# Reshaping a nanobody against a Streptomyces NUMOD4 domain protein

The starting design was a 119-residue nanobody set against a NUMOD4 domain-containing protein from Streptomyces.

Target sequence: MTEQWRSVEGFPGYQVSDEGRVVGRRGRVLNPGVCPRGYTRVILMRDAKRYNRSIHRLVLRAFADAPQESGVVGAHLNGNPRDNRLANLKWVSQSENLSHRKEHGTELLGERNGRAKLTEDDVRTIRKLAAIGRTCASLADEYDVMRGTVNKVITRESWRHVA

Starting nanobody: QVQLQESGGGLVQAGGSLRLSCAASGTRSSIIWDGWYRQAPGKQREWVAGIFADGVTSYADFVKGRFTISRDNAKNTVFLQMNSLKPEDTAVYYCNRLTVANLNKPTPWGKGTQVTVSS

Folding the sequences together gives this model.
């Protein structure tokens, strides 16, 4: 099977493969960052702005149709959050995600908790940008997390140990 | 290993045109991306243009519509059509190729092809 490549939706200078690799317009393979729970992410640039994107979501959005219903998450079928091959990824409902966890003794490592996508540096940066006027909505889009996740970071409901 | 040979450079007056060629040989790994870079004396090598395997192109801001990258798959050759050339385009031009086999390993740079644009 030959590795397939498709454009990243909304970022025409980037492509993602069905094996979870990302290449930018300058021919450079991006080196992913790793969040505390093992999810991998890359920084994409558009209009001189940084956008943080989870690799498994990039793969699913490029190779699988977006689900029609809300409340679905991207999941790693073998439980390894660094294994971003398309064959190991699926859009799943929250109900299916919970059932998989009971059956296998581990949860599908989906994006059910936006805190797991952020690093301490991300949290510090989000708080600085909010202080100078950036909205929760724009920050959520930049970091590819739910708006509520950003709000909890800003209000210190989450990440209270990070200054 | 992929081997790349640049050609088509030369001396041209400002406003003129050149077409650079990049002949690829060696490994038959699947192509992901081809691109052109340039390096003027005393400066760092800079990206000029790129083309993905599916034909999507992108260009550095300084190109401003003057250059066009293309690929002829039958000849395994990548081209850079350079129009409306300016003296600041004077540089050695290099091509590079990204394949599945060399994803994490930079392709060695070739000798390049000299482009000189006179006033």
């Amino acid at each position: 099977m030959t590795e397939q490549w498709r454009s990243v939706e909304g970022f025409p200078g980037y492509q993602v493969s069905d094996e979870g690799r990302v290449v930018g317009r300058r021919g450079r393979v991006l080196n992913p960052g790793v969040c505390p729970r093992g999810y991998t992410r890359v920084i994409l640039m558009r209009d001189a702005k940084r956008y943080n994107r989870s690799i498994h979501r990039l793969v699913l959005r490029a190779f699988a149709d977006a689900p029609q219903e809300s409340g679905v998450v991207g999941a790693h079928l073998n439980g390894n959050p660094r294994d971003n091959r398309l064959a190991n990824l699926k859009w799943v409902s929250q109900s299916e995600n919970l059932s998989h966890r009971k059956e296998h003794g581990t949860e599908l490592l989906g994006e059910r908790n936006g805190r797991a996508k952020l690093t301490e540096d991300d949290v510090r940066t989000i708080r600085k940008l909010a202080a100078i006027g950036r909205t929760c909505a724009s920050l959520a889009d930049e970091y590819d997390v739910m708006r509520g996740t950003v709000n909890k970071v800003i209000t210190r409901e989450s990440w209270r140990h990070v200054a | 290993q992929v081997q790349l040979q640049e050609s088509g450079g030369g001396l041209v007056q400002a406003g003129g045109s050149l077409r650079l060629s990049c002949a690829a040989s060696g490994t038959r790994s699947s192509i992901i991306w081809d691109g052109w870079y340039r390096q003027a004396p005393g400066k760092q090598r800079e990206w000029v243009a790129g083309i993905f395997a599916d034909g999507v192109t992108s260009y550095a801001d300084f190109v401003k519509g003057r250059f066009t990258i293309s690929r002829d798959n039958a000849k395994n050759t990548v081209f850079l059509q350079m129009n409306s050339l300016k003296p600041e385009d004077t540089a050695v031009y290099y091509c590079n190729r990204l394949t599945v086999a060399n994803l994490n390993k930079p392709t060695p740079w070739g000798k390049g092809t000299q482009v000189t644009v006179s006033s």

Numbering runs sequentially along each chain rather than following an antibody scheme. All structures and binding changes here were computed, not measured.

The nanobody sat against the target's Arg25–Arg26–Gly27 loop, hydrogen bonding to its backbone through Trp33 in CDR1, Tyr59 in CDR2, and framework residues Tyr37 and Trp47. Its Phe52, Asp54 and Leu98 reached the neighboring strands, while its Ile32 and Leu103 rested on target Trp5. Each mutant was built on, and compared with, the best design so far, called the baseline.

## 1. Trp33 to Val and Ser58 to Leu

When Trp33 to Val and Ser58 to Leu were introduced, predicted binding loosened. The binder's Trp33 had covered the target's Arg25–Gly27 loop and hydrogen bonded to its backbone, while Ser58, in CDR2, leaned on target Arg25. The mutant had no reliable pose. Valine lacks tryptophan's broad ring and NH donor, a plausible cost, though the leucine may also have mattered.

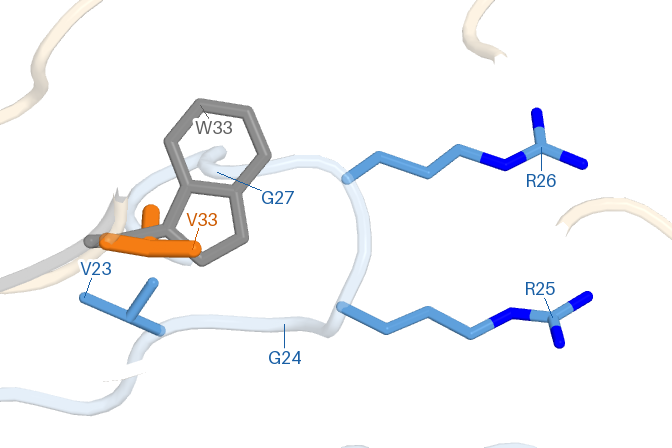
Trp33 to Val, laid onto the earlier pose near target Val23 to Gly27, with the old side chain gray, the new one orange and target residues blue. Each close-up shows one of several predicted models, with close polar atoms joined by dashes; some don't hold up in repeat predictions, and the text doesn't count them.

## 2. Phe52 to Ser and Asn104 to Phe

With Phe52 to Ser and Asn104 to Phe included, the binder was predicted to underperform the baseline. Phe52, in CDR2, had nestled against target Gly13, Gln15, Val23 and Arg25, whereas Asn104, in CDR3, had no consistent partner. No clear binding arrangement emerged, perhaps because little serine could not cover the ring's patch.

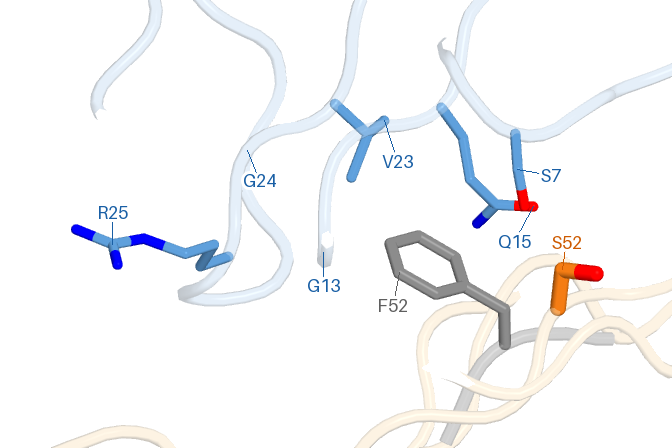
Phe52 to Ser, with target Gly13, Gln15, Val23 and Arg25.

## 3. Tyr59 to Glu and Asn104 to Thr

Owing to Tyr59 to Glu and Asn104 to Thr, the predicted interaction was reinforced. The binder's Tyr59 had made a backbone hydrogen bond to target Arg25, which Glu59 only grazed, and position 104 still had no lasting contact. An acid might suit this arginine-rich surface, but the contacts did not explain the gain. Both replacements entered the baseline.

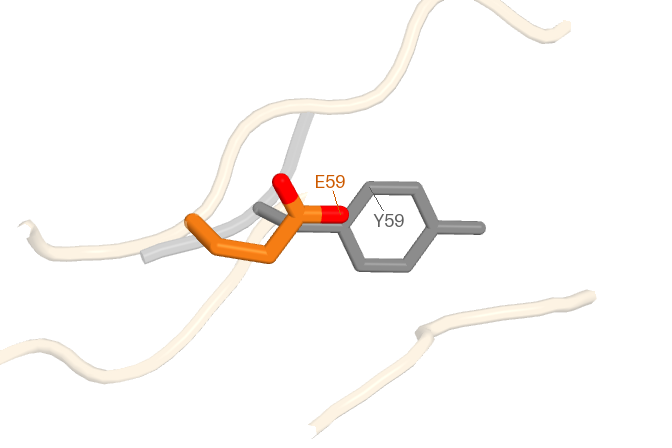
Tyr59 to Glu, with no target residue near enough to draw.

## 4. Trp33 to Lys and Phe52 to His

In the mutant with Trp33 to Lys and Phe52 to His, the modelled hold on the target was much weaker. Both original rings had pressed against target Arg25, and without them the binder could not be placed with confidence. Lysine would bring positive charge to an already positive loop, and histidine is smaller and more polar than phenylalanine.

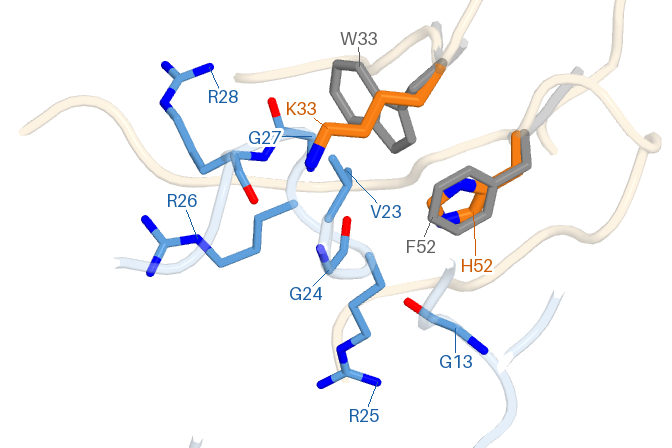
Phe52 to His and Trp33 to Lys, laid onto the earlier pose beside target Gly13 and Val23 to Arg28.

## 5. Phe52 to Ile and Leu103 to Phe

Introducing Phe52 to Ile and Leu103 to Phe gave far looser predicted binding. Leu103, in CDR3, had lain against target Trp5 and Arg21, and Phe52 across the strands. The new pose was uncertain. Both positions stayed hydrophobic, suggesting that shape mattered at one or both.

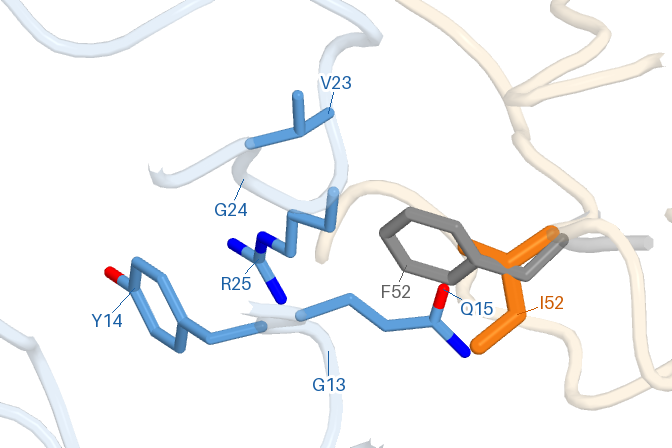
Phe52 to Ile, laid onto the earlier pose near target Gly13, Gln15, Val23 and Arg25.

## 6. Phe52 to Glu and Leu103 to Ile

Carrying Phe52 to Glu and Leu103 to Ile, the binder was expected to fall far short of the baseline. It settled into no dependable pose. Glutamate would put a charge where the ring had met target Val23, probably a poor trade despite nearby Arg25. Isoleucine's different branching could also have disturbed the fit against target Trp5 and Arg21.

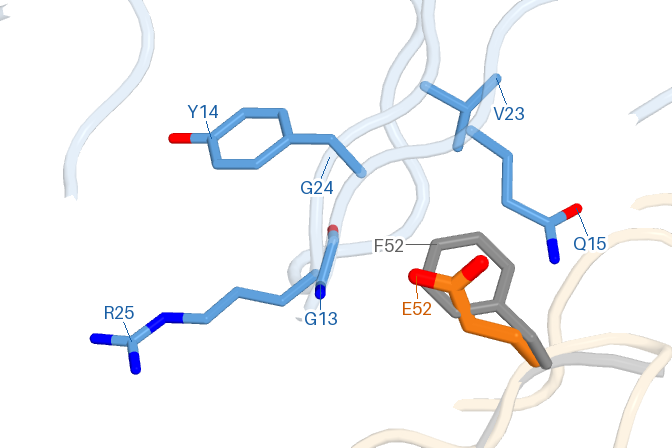
Phe52 to Glu, laid onto the earlier pose near target Gly13, Gln15, Val23 and Arg25.

## 7. Val100 to Arg and Thr107 to Arg

Due to Val100 to Arg and Thr107 to Arg, both in CDR3, the computed interaction was greatly strengthened. Val100 had only brushed target Glu3, but Arg100 formed salt bridges with Glu3 and Glu19, despite the like charge of target Arg21 nearby. Thr107 had lacked a steady partner, whereas Arg107 hydrogen bonded to the backbone of target Gly27.

The binder's Leu98 and Leu103 also picked up target Val29, and Leu103 left Trp5. Long side chains apparently reached polar partners that short ones could not, though the two contributions were not separated. Both arginines were carried forward.

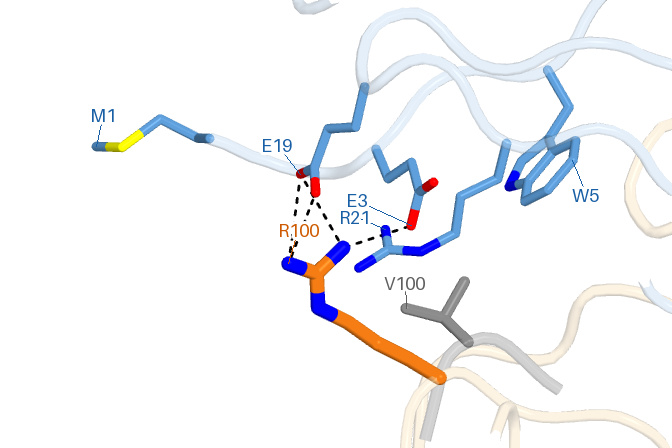
Val100 to Arg, with target Glu3, Trp5, Glu19 and Arg21.

## 8. Asp54 to Pro and Val56 to Ser

In the mutant combining Asp54 to Pro and Val56 to Ser in CDR2, the predicted grip was much weaker. Asp54 had hydrogen bonded to target Gln15, whereas proline merely rested against it. Val56 had skimmed target Ser7 and Gln15, and serine skimmed only Gln15. The missing bond or proline's rigid backbone may have been responsible.

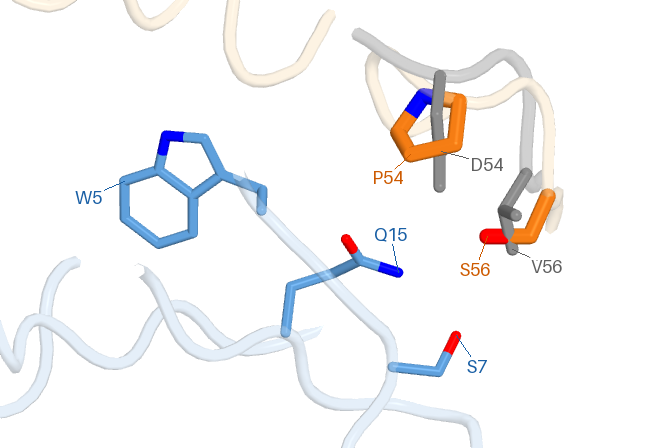
Asp54 to Pro and Val56 to Ser, with target Trp5, Ser7 and Gln15.

## 9. Ile32 to Val and Trp33 to Tyr

With Ile32 to Val and Trp33 to Tyr introduced in CDR1, modelled binding became far looser. Yet Val32 still touched target Trp5, and Tyr33 kept tryptophan's loop contacts, hydrogen bond included. Elsewhere, the binder's Arg107 lost its bond to target Gly27. Smaller side chains may have shifted the fit, but the contacts hardly explained so large a drop.

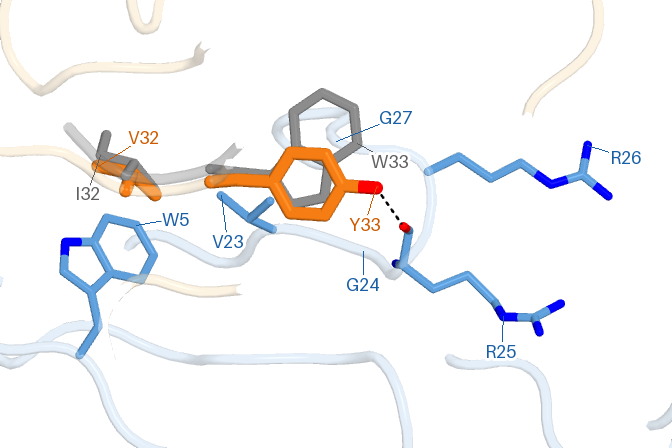
Trp33 to Tyr and Ile32 to Val, with target Trp5 and Val23 to Gly27.

## 10. Asp54 to Leu and Val56 to Met

As long as Asp54 to Leu and Val56 to Met were included, the binder was predicted to trail the baseline badly. No trustworthy pose appeared. Leucine's side chain cannot reproduce aspartate's hydrogen bond to target Gln15, and methionine added length where valine had scarcely met the target.

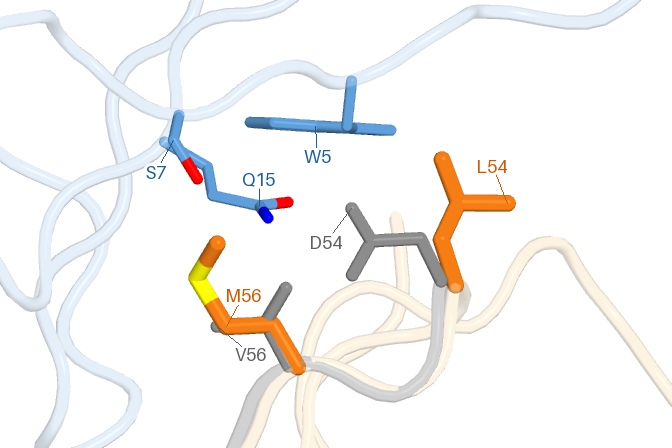
Val56 to Met and Asp54 to Leu, laid onto the earlier pose near target Trp5, Ser7 and Gln15.

## 11. Leu103 to Trp and Arg107 to His

Because of Leu103 to Trp and Arg107 to His, the predicted interaction was severely undermined. Leu103 had sat against target Arg21 and Val29, and Arg107 had bonded to target Gly27. The mutant's position was unresolved. Tryptophan may have been too bulky, or histidine too short.

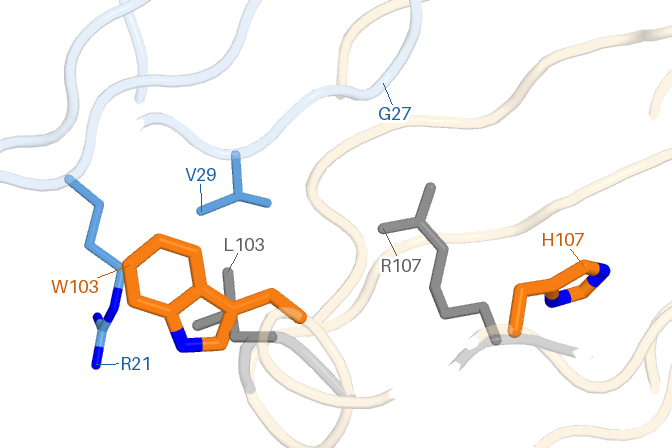
Leu103 to Trp and Arg107 to His, with target Arg21, Gly27 and Val29.

## 12. Ser58 to Arg and Arg100 to Asp

In the Ser58 to Arg and Arg100 to Asp mutant, the computed hold was far weaker. Although no firm pose emerged, the earlier contacts suggested repulsion at both sites. Arginine replaced a serine lying against target Arg25, and aspartate replaced the partner of target Glu3 and Glu19.

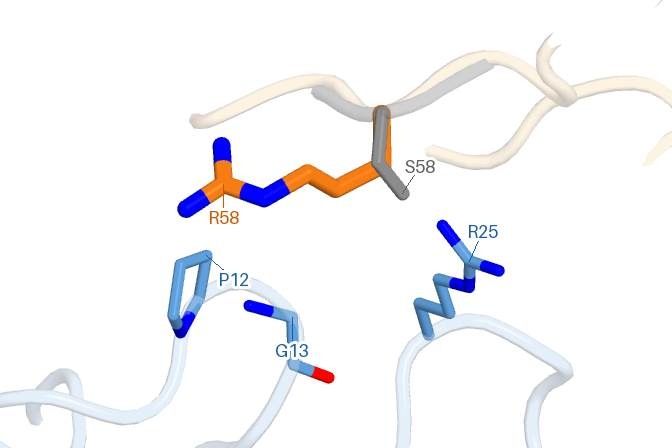
Ser58 to Arg, laid onto the earlier pose near target Pro12, Gly13 and Arg25.

## 13. Phe52 to Tyr and Arg107 to Tyr

Bringing in Phe52 to Tyr and Arg107 to Tyr loosened predicted binding sharply, leaving the pose in doubt. Tyrosine adds only a hydroxyl to Phe52, but the patch around target Gln15 and Val23 may have had no room for it. Giving up the arginine that bonded to target Gly27 could equally have been the cause.

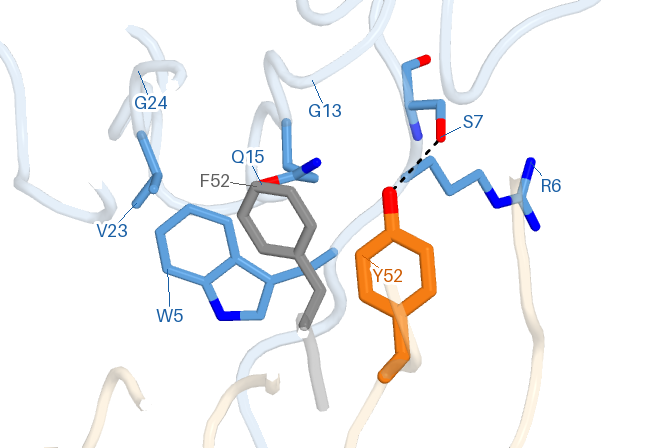
Phe52 to Tyr, with target Ser7, Gly13, Gln15 and Val23.

## 14. Asp54 to Ser and Arg100 to Lys

With Asp54 to Ser and Arg100 to Lys in place, the binder was expected to lag far behind the baseline, and it had no convincing pose. Serine may have been too short to reach target Gln15. Lysine kept the positive charge but lacked arginine's forked tip, which is suited to engaging target Glu3 and Glu19 together.

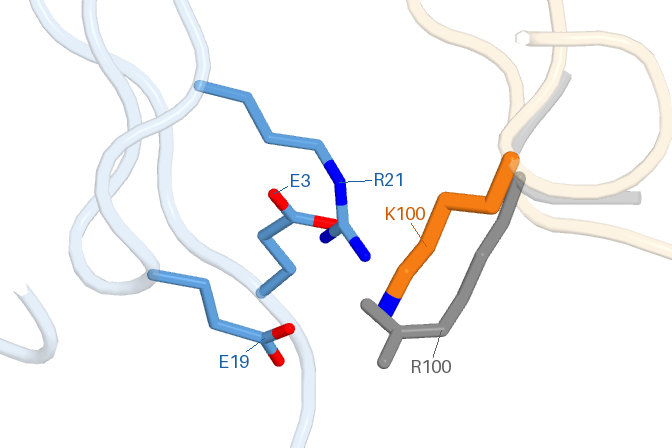
Arg100 to Lys, laid onto the earlier pose near target Glu3, Glu19 and Arg21.

## 15. Trp33 to Tyr and Asp54 to Gln

As a result of Trp33 to Tyr and Asp54 to Gln, the modelled interaction was greatly weakened. Tyr33 again kept the loop contacts, while Gln54 preserved the bond to target Gln15 and also touched target Trp5. However, the binder's Ser58, Leu103 and Arg107 lost hold of target Arg25, Val29 and Gly27, respectively. Both Tyr33 mutants lost that last bond, hinting that tryptophan helped seat the wider interface.

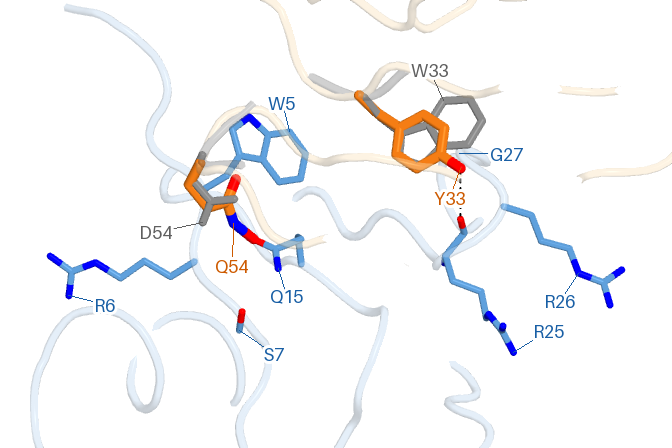
Trp33 to Tyr and Asp54 to Gln, with target Trp5, Gln15 and Arg25 to Gly27.

## 16. Phe52 to Trp and Asp54 to Pro

In the mutant pairing Phe52 to Trp with Asp54 to Pro, the predicted hold was much weaker, and no credible pose was found. The larger ring might have crowded target Gln15 and Val23, while proline's side chain could not bond to Gln15. That proline had already accompanied a large drop, so tryptophan could not be singled out.

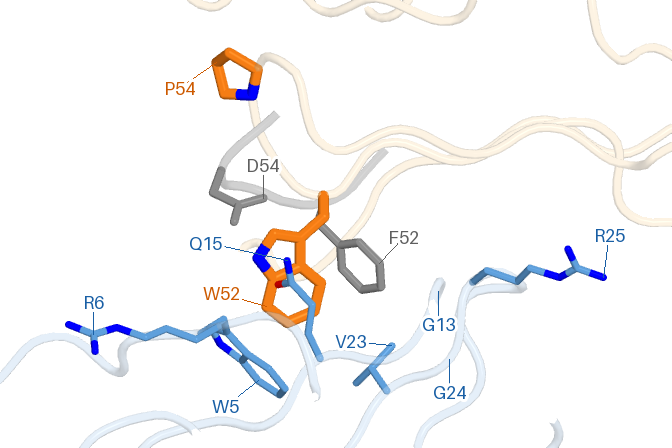
Phe52 to Trp and Asp54 to Pro, laid onto the earlier pose near target Gly13, Gln15, Val23 and Arg25.

## 17. Ala53 to Gly and Ser58 to Asn

When Ala53 to Gly and Ser58 to Asn were introduced, predicted binding tightened. Position 53 had no regular target contact before or after, and Asn58 lay against target Arg25 as serine had. The binder's Phe52 gained target Tyr14, while its Leu103 lost target Val29. Glycine's flexibility may have let the neighboring ring settle better, though neither replacement was tested alone. Both were kept.

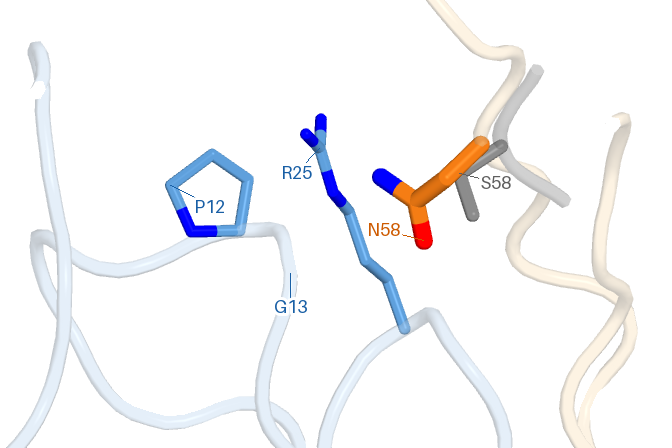
Ser58 to Asn, with target Pro12, Gly13 and Arg25.

## What this target wants from a binder

Mutant 17 was the best design, with a confidently modelled interface and predicted binding far better than the start. It carried Ala53 to Gly, Ser58 to Asn, Tyr59 to Glu, Val100 to Arg, Asn104 to Thr and Thr107 to Arg.

Final nanobody: QVQLQESGGGLVQAGGSLRLSCAASGTRSSIIWDGWYRQAPGKQREWVAGIFGDGVTNEADFVKGRFTISRDNAKNTVFLQMNSLKPEDTAVYYCNRLTRANLTKPRPWGKGTQVTVSS

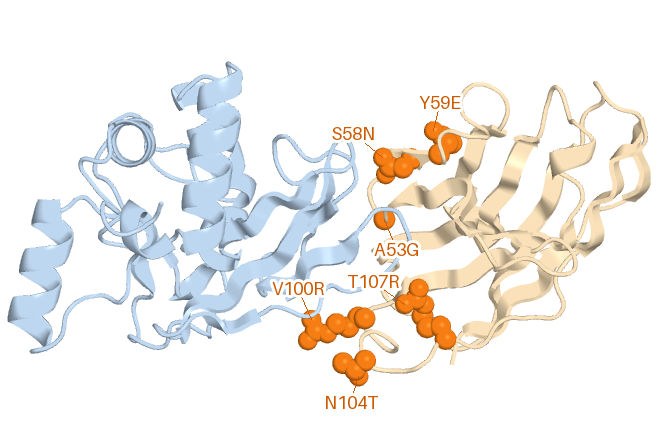
The final complex, with the target pale blue, the binder pale orange and side chains that differ from the start as orange spheres.

Since replacements always came in pairs, preferences at single positions remain inferences. The predictions favor aromatic binder residues that hydrogen bond to the backbone of the target's Arg25–Gly27 loop: Trp33, Tyr37 and Trp47, the last two never varied. They favor Phe52 over the patch around target Val23, Asp54 beside target Gln15, and aliphatic Ile32, Leu98 and Leu103 against the strands. In CDR3, they favor Arg100 for target Glu3 and Glu19, and Arg107 for the Gly27 backbone. Binder position 58 appears to suit a small, neutral, polar side chain.

The predictions argue against positive charge at binder positions 33 and 58, an acid at 100, and large rings at 103. They also discourage seemingly conservative swaps, since every mutant that gave up Trp33, Phe52, Asp54, Leu103 or either added arginine was predicted to bind less well.